# Editing a two-helix minibinder for a TIGR03067 domain protein

The surface this minibinder covers is a stretch of beta strands and neighboring loops, where hydrophobic side chains lie among charged and polar ones. It belongs to a TIGR03067 domain-containing protein from Planctomycetaceae. Every structure here, and every gain, loss or tie, is computed rather than measured.

Target sequence: MMQRPDTLTGLMLRIVLVLLTGATATAAEPAPEEDYQILEGKWVRSFHDASLGPLRVENEMKSNLSIINIYDRNQNVTYSHRVKYRLQRVDDIKLLIYYDLEVLKGPKKGLKQNTLQPCIYRLRGDQLVVAEGMVEGDNFPSLIIVWWKVNPADPEPGI

Starting binder: MLTLEEALEIFEKALYEFADIIEEPESDEDDEARAYREFRERKKDDLEEFAEEAKKAIKKVLEQ

The two are predicted to dock like this:
């Protein structure tokens, strides 16, 4: 029965595994770069307007640019903007930061805002969940927005 | 007094709970702003547990 070599080797392996596991597990939060790939694509949600009724919001995210289009019941675009975004992580807090907003259509067409708008985000399956308004003076998010990922384009021809 | 990890876990659960509430576009919950205000009243203490850490993180980013 060979216990002495296995016991010492087992102890050394446990110490090394704990250190490696601890470091990699603690630092293994998804990198912002991986979340950029997940964010790329089209996201949708509904928005209810008191005057216009249900509106469909589309968010096309690609290359650090988000383009928002809001469609009414007749599929007319009632509002549109472009905004840049970047992802940052502070400890385990994931931040989605919007900047360089420009209104493309709607009452304030041509408006530009360079103010940073930080949000806290989480990704779960086909959902992007965004908490807005956590700045000085706030005790909770002013709004939580949920986006759903749109499936890829129509099936390939010839199927 | 909660740790950052405990507060973040509570906050994350609240975010996903809200997402579950509004997943149905045709439900009575399709007015997202109203749904959030009602949700926030129920979850106020849970959301506030994270507030100071969230503001610290946001401030750090804004000051870069």
């Amino acid at each position: 029965m060979m216990q002495r070599p296995d016991t010492l080797t087992g102890l050394m392996l446990r110490i090394v595994l704990v250190l490696l596991t601890g470091a990699t597990a603690t630092a293994a939060e998804p990198a912002p770069e991986e979340d950029y790939q997940i964010l790329e694509g089209k996201w949708v949600r509904s928005f209810h307007d008191a005057s216009l009724g249900p509106l469909r919001v589309e968010n096309e995210m690609k290359s650090n640019l988000s383009i928002i289009n809001i469609y009414d019941r007749n599929q007319n675009v009632t509002y549109s903007h472009r905004v840049k975004y970047r992802l940052q992580r502070v400890d385990d807090i994931k931040l989605l930061i919007y900047y360089d907003l420009e209104v493309l259509k709607g009452p304030k067409k041509g408006l530009k805002q360079n103010t940073l708008q930080p949000c806290i985000y989480r990704l779960r399956g086909d959902q992007l969940v965004v908490a807005e308004g956590m700045v000085e003076g706030d005790n909770f998010p002013s709004l939580i927005i949920v986006w759903w990922k749109v499936n890829p384009a129509d099936p390939e021809p010839g199927i | 007094m909660l740790t950052l990890e405990e507060a973040l876990e509570i906050f994350e659960k609240a975010l996903y709970e809200f997402a579950d509430i509004i997943e149905e576009p045709e439900s009575d919950e399709d007015d997202e702003a109203r749904a959030y205000r009602e949700f926030r009243e129920r979850k106020k203490d849970d959301l506030e547990e994270f507030a100071e850490e969230a503001k610290k993180a946001i401030k750090k980013v804004l000051e870069q």

The binder has two helices joined by a loop. Each step edits the template, meaning the best design so far.

## Step 1: Phe18→Tyr and Arg40→Asn

Q: Phe18 in helix 1 rests on target Ile144, and Arg40 in helix 2 on target Phe140. Is binding diminished with Phe18→Tyr and Arg40→Asn?

A: Yes, predicted binding is greatly diminished, and the template stays. No reliable pose emerges, so contacts cannot tell us which edit is responsible.

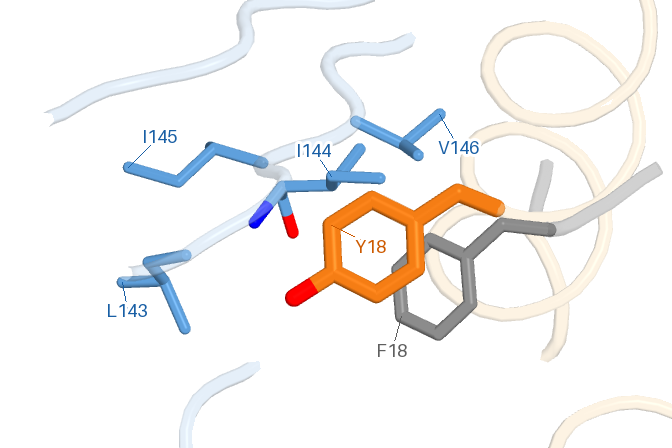
Phe18→Tyr overlaid on the template's pose, with the old side chain gray, the new one orange, and target Leu143 through Val146 blue. Throughout, dashed lines are the polar contacts of just the one model drawn; the text follows the consensus of the predictions, so the two can differ.

## Step 2: Tyr16→Asp

Q: Tyr16 in helix 1 touches target Arg122, Arg124 and Val129, and hydrogen-bonds to the backbone of target Leu123. Which binds more tightly, Tyr16→Asp or the template?

A: The variant is predicted to, and it becomes the template. Asp16 forms salt bridges with both arginines, while binder Ala19 gains contact with target Arg124. A negative charge probably suits this positive patch better than an aromatic ring.

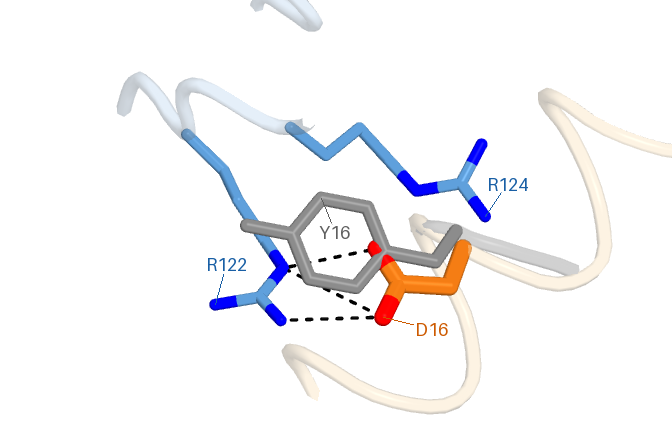
Tyr16→Asp beside target Arg122 and Arg124, with the old binder overlaid on the new pose.

## Step 3: Glu48→Arg

Q: Glu48 in helix 2 lies against target Asn139. Quick check on Glu48→Arg: gain, loss, or wash?

A: A large predicted loss. The binder cannot be placed with confidence, so it is only a guess that the reversed charge or longer side chain is at fault.

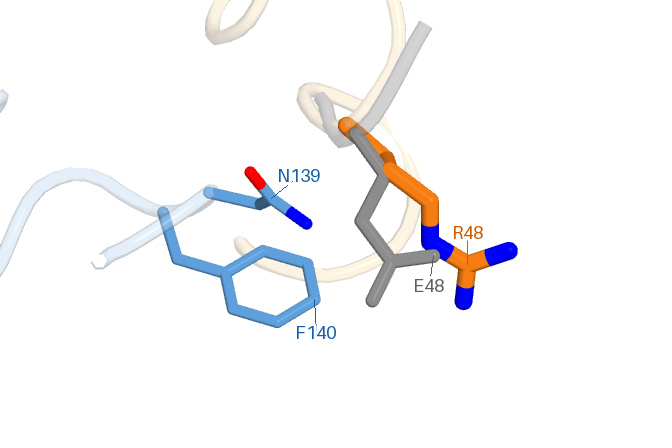
Glu48→Arg near target Asn139 and Phe140.

## Step 4: Leu15→Ala

Q: Leu15 in helix 1 sits on target Val129 and Ile144. Does Leu15→Ala diminish binding?

A: Yes, sharply, in the prediction. Ala15 still reaches target Val129 but not Ile144, and binder Phe11 trades target Ile120, Met134 and Pro141 for Val129. Leucine's bulk seems both to cover the hydrophobic strands and to keep its neighbor seated.

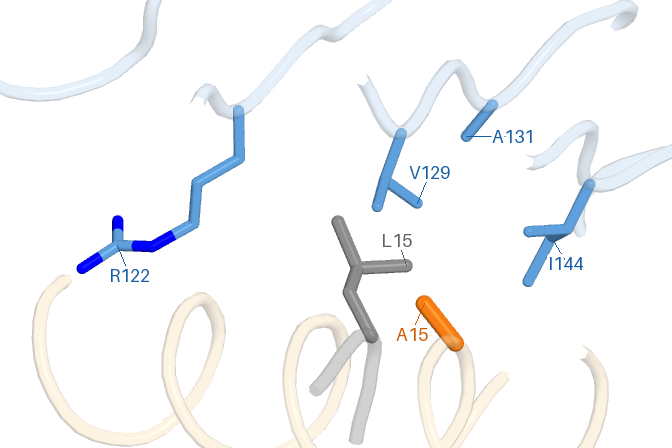
Leu15→Ala among target Arg122, Val129, Ala131 and Ile144.

## Step 5: Glu12→Ile and Glu29→Gly

Q: Glu12 in helix 1 makes a salt bridge with target Arg122, while Glu29 in the loop grazes target His48. Compare Glu12→Ile plus Glu29→Gly with the template: which binds more tightly?

A: The variant, by prediction, so both edits join the template. Ile12 leans on target Arg122 without the salt bridge, and Gly29 skims target Ser46 and Pro54. Binder Glu24 and Pro25 gain contacts with target Trp148 and Arg45, respectively, while binder Asp16 loses its packing against target Arg122 but keeps the charge pairing.

Glycine may let the loop settle, or isoleucine may suit the arginine's hydrocarbon stem. Neither edit can be credited alone.

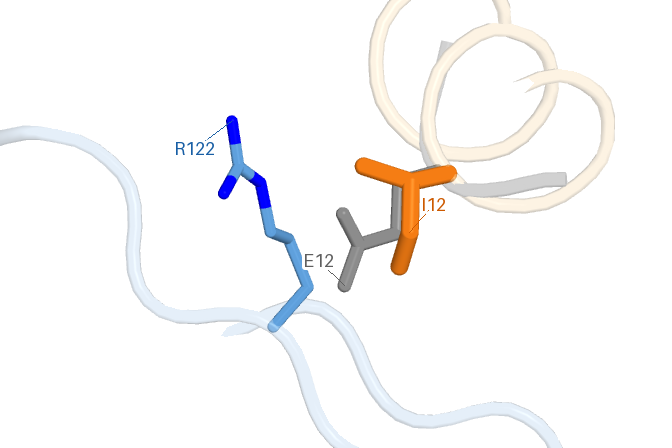
Glu12→Ile beside target Arg122.

## Step 6: Asp31→Pro

Q: Asp31, in the loop just before helix 2, contacts target His48. Is Asp31→Pro a gain, a loss, or a wash?

A: A heavy computed loss, with no dependable pose to inspect. Proline restricts the backbone and removes a charge, and either change might unsettle this junction.

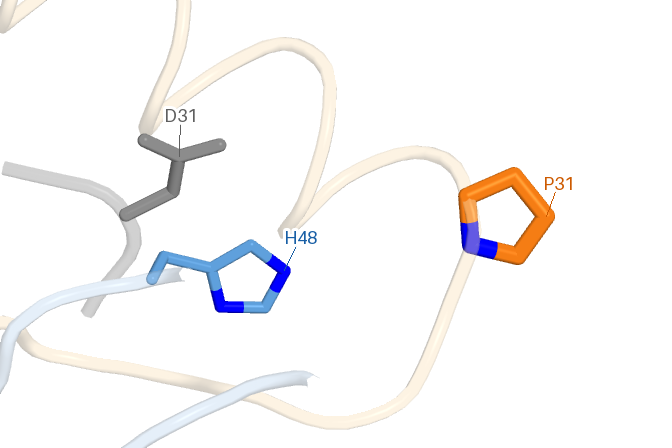
Asp31→Pro near target His48, overlaid on the template's pose.

## Step 7: Arg40→Ala and Leu62→Val

Q: In helix 2, Arg40 meets target Phe140, and Leu62 meets target Leu116 and Pro118. Is binding diminished with Arg40→Ala and Leu62→Val?

A: Yes, modelled binding falls steeply. Ala40 has no consistent partner, and Val62 keeps only target Pro118. Binder Phe11, Glu24 and Pro25 also lose contacts. Both side chains may now be too short, though this step cannot separate their effects.

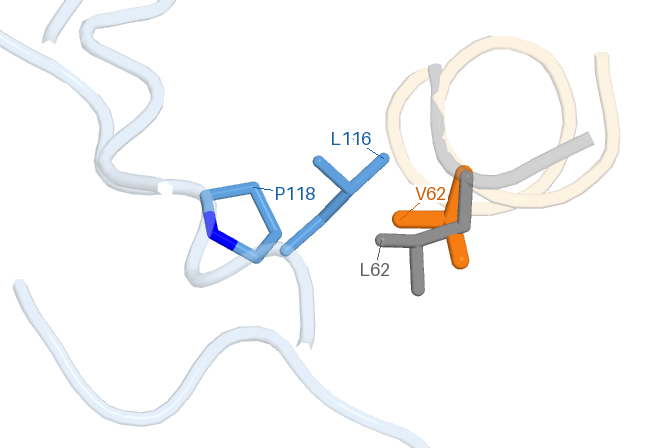
Leu62→Val beside target Leu116 and Pro118.

## Step 8: Phe18→Tyr and Glu48→Arg

Q: Phe18 now touches target Ile144 and Val146, and Glu48 touches target Asn139 and Phe140. Which binds more tightly, the template or Phe18→Tyr plus Glu48→Arg?

A: The template, by a wide predicted margin. The variant has no trustworthy pose. Glu48→Arg is damaging alone in step 3 and could account for this, leaving tyrosine's own effect unknown.

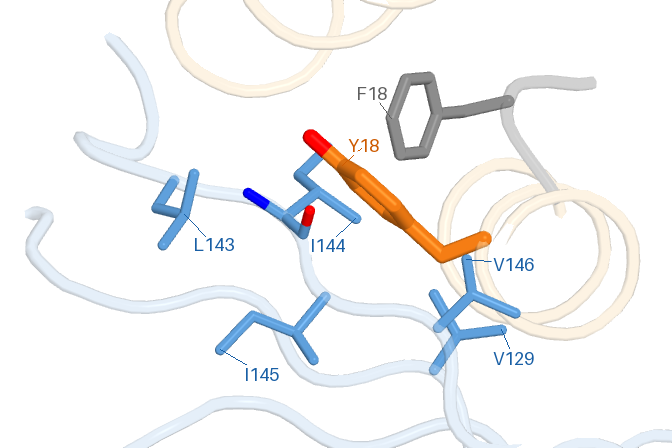
Phe18→Tyr overlaid on the template's pose, near target Val129, Ile144 and Val146.

## Step 9: Glu52→Asn

Q: Glu52 in helix 2 makes no lasting contact with the target. Quick check on Glu52→Asn: gain, loss, or wash?

A: A predicted wash, and the edit is not kept. Asn52 also finds no regular partner, which probably explains the tie, although binder Phe50 picks up target Ile120.

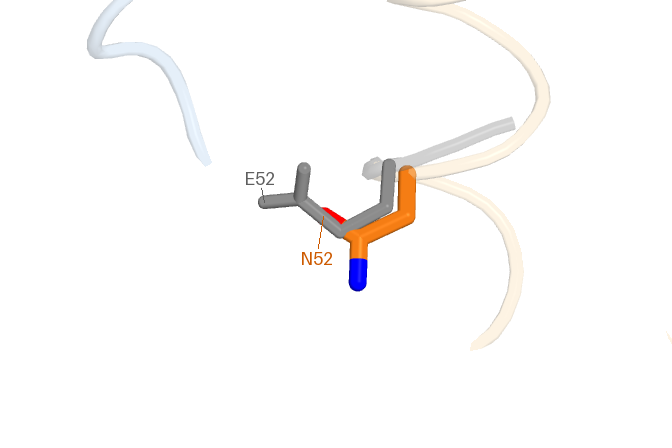
Glu52→Asn, with no target residue close enough to draw.

## Step 10: Ala51→Lys

Q: Ala51 in helix 2 nestles against target Asn139. Does Ala51→Lys diminish binding?

A: Yes, computed binding is far weaker. The binder shifts, Lys51 only brushes target Asp138, and binder Leu8 and Phe11 lose hydrophobic contacts. There appears to be little room for a long, charged side chain against this target loop.

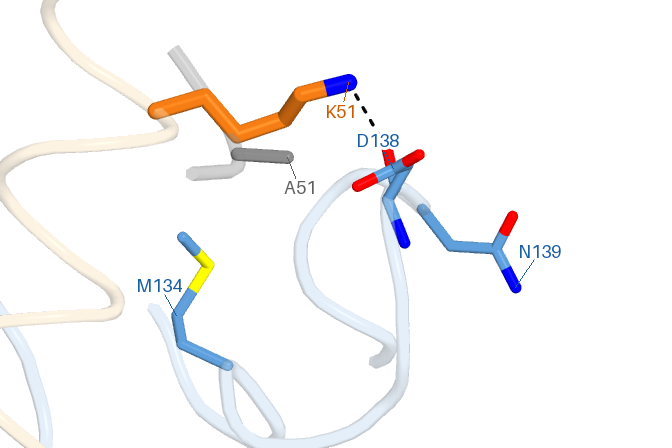
Ala51→Lys near target Met134, Asp138 and Asn139.

## Step 11: Arg40→Ala

Q: Arg40 lies against target Phe140. Compare Arg40→Ala alone with the template: which binds more tightly?

A: The template is predicted to, by far. Ala40 still touches target Phe140 here, but binder Phe11, Ile22 and Pro25 lose target Met134, Val146 and Arg45, respectively. Arginine may help steady the wider interface, though the local contact does not show how. This edit could be enough to explain step 7.

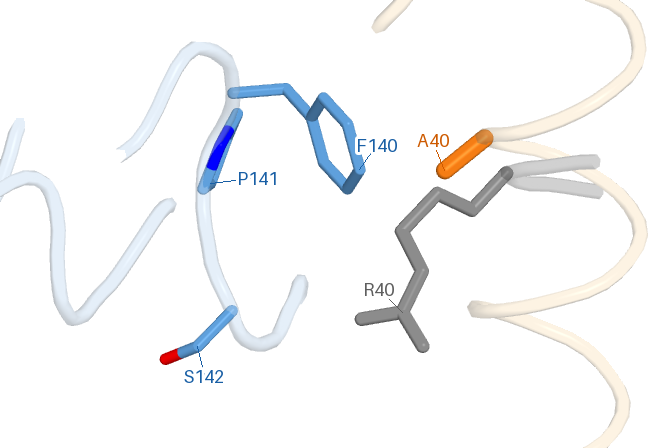
Arg40→Ala beside target Phe140, Pro141 and Ser142.

## Step 12: Val61→Ala

Q: Val61, near the end of helix 2, contacts target Gln88, Leu95 and Ile97. Val61→Ala: gain, loss, or wash?

A: A wash in the prediction, so the template keeps valine. Ala61 touches those residues only lightly, while binder Leu62 gains target Ile97, perhaps making up the difference.

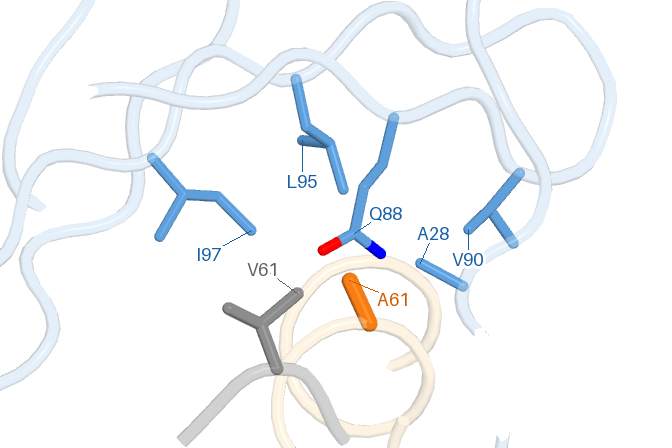
Val61→Ala near target Gln88, Val90, Leu95 and Ile97.

## Step 13: Asp16→Tyr

Q: Asp16 pairs with target Arg122 and Arg124. Is binding diminished when Asp16→Tyr restores the starting residue?

A: Yes, predicted binding drops a long way. Tyr16 rests on both arginines and target Val129 but cannot form salt bridges, and binder Phe11, Leu15 and Ala19 lose contacts. As in step 2, charge pairing looks like the advantage.

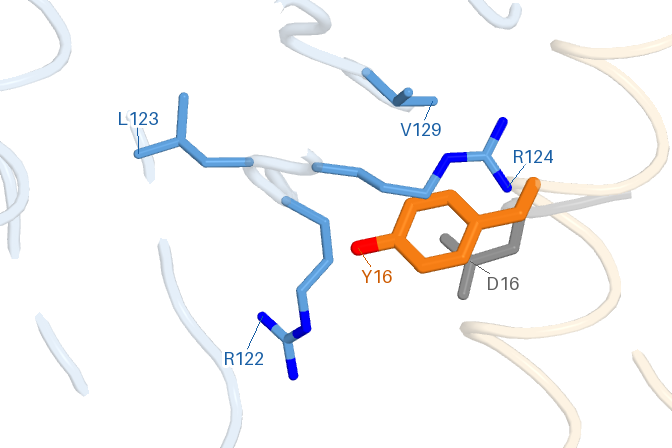
Asp16→Tyr among target Arg122, Leu123, Arg124 and Val129.

## Step 14: Ile22→Pro and Lys55→His

Q: Ile22 in the loop touches target Val146. Lys55 in helix 2 touches target Val135 and hydrogen-bonds to the backbone of target Asp138. Which binds more tightly, Ile22→Pro plus Lys55→His or the template?

A: The template is expected to bind much more tightly. The variant's placement is uncertain. Proline might distort the loop, or histidine might miss the hydrogen bond, but neither is tested alone.

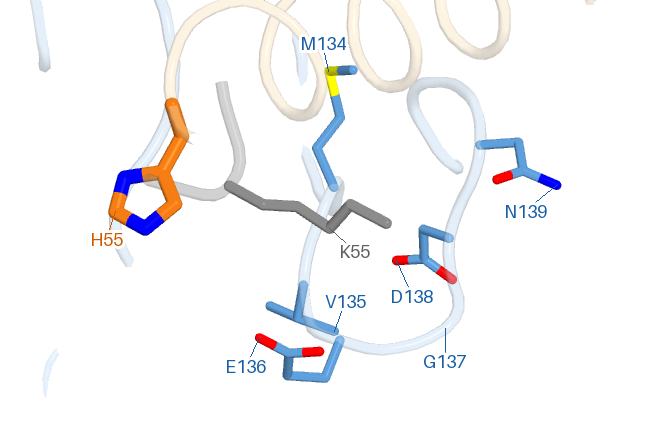
Lys55→His overlaid on the template's pose, beside target Met134 through Asn139.

## Step 15: Glu32→Lys

Q: Glu32 in helix 2 forms a salt bridge with target Arg45, contacts target Ile145 and Val146, and hydrogen-bonds to the latter's backbone. Quick check on Glu32→Lys: gain, loss, or wash?

A: A large modelled loss. Lys32 gives up those interactions for a faint touch on target Ser46, and binder Pro25 loses target Arg45 and Trp148. Repulsion between the lysine and that arginine is a likely cause.

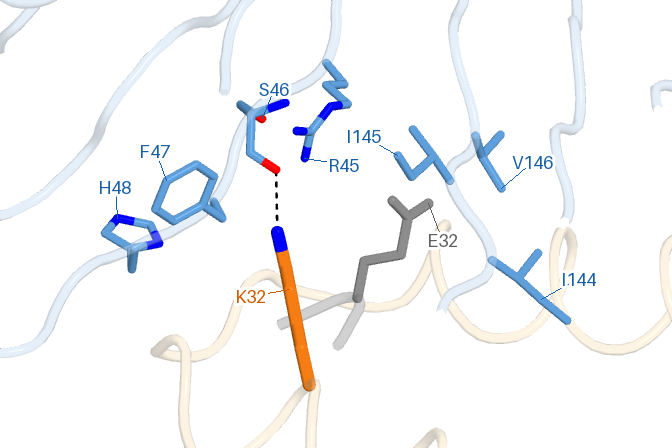
Glu32→Lys near target Arg45, Ser46, Ile145 and Val146.

## Step 16: Ile58→Leu

Q: Ile58 in helix 2 sits against target Pro118 and Met134. Is binding diminished in the Ile58→Leu variant?

A: Yes, it is predicted to be weaker. Leu58 keeps the same partners, and binder Phe50 and Lys60 even gain some, so contacts do not explain the loss. Isoleucine's branching may simply fit better.

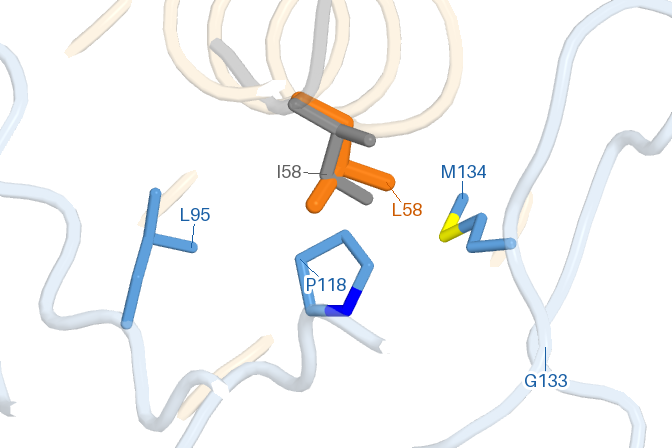
Ile58→Leu among target Leu95, Pro118, Gly133 and Met134.

## Step 17: Asp31→Pro and Glu52→Asn

Q: Asp31 touches target His48, while Glu52 has no stable partner. Compare Asp31→Pro plus Glu52→Asn with the template: which binds more tightly?

A: The template, by a large computed margin. Neither new residue holds a target contact, the pose moves, and binder Leu4, Ile22 and Glu24 lose contacts. Steps 6 and 9 point to proline as the probable cause.

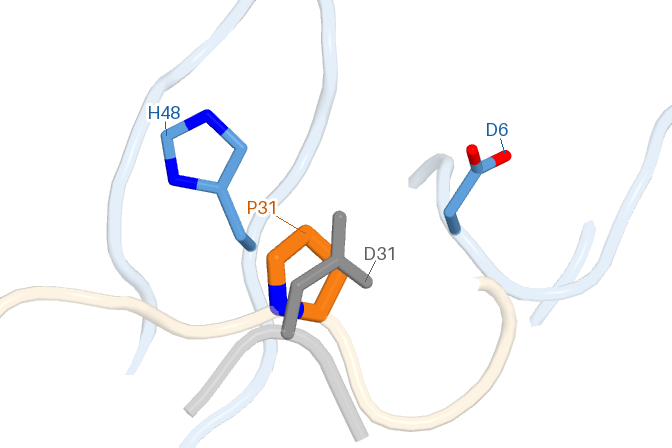
Asp31→Pro with target Asp6 and His48.

## The final design

The best design is the template from step 5, carrying Glu12→Ile, Tyr16→Asp and Glu29→Gly. It is predicted to bind far better than the start, and its interface is modelled with confidence.

Final binder: MLTLEEALEIFIKALDEFADIIEEPESDGDDEARAYREFRERKKDDLEEFAEEAKKAIKKVLEQ

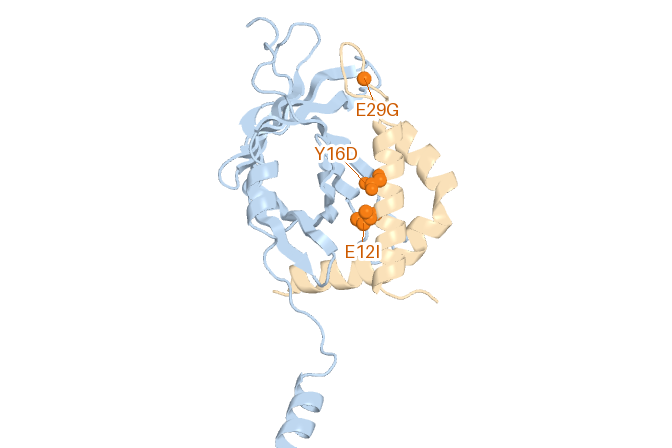
The final complex, with the target pale blue, the binder pale orange, and side chains that differ from the start as orange spheres.

## What this target wants

The predictions favor acidic residues facing the target's arginines: binder Asp16 at target Arg122 and Arg124, and binder Glu32 at target Arg45. Not every salt bridge appears essential, since the one at binder position 12 disappears in a favorable pair of edits.

They also favor well-fitted hydrophobic side chains, with binder Leu15 on target Val129 and Ile144, and binder Ile58 on target Pro118 and Met134. Binder Phe11 is never edited, but its contact with target Met134 vanishes in many poorer variants, suggesting it is worth preserving.

Along the target loop at Asn139 and Phe140, the predictions prefer the binder's long Arg40, acidic Glu48 and small Ala51. They argue against positive charges at binder positions 32, 48 and 51, alanine at 15 or 40, tyrosine at 16, leucine at 58, and proline at 31. Binder positions 52 and 61 look more forgiving, accepting asparagine and alanine, respectively, with little predicted change.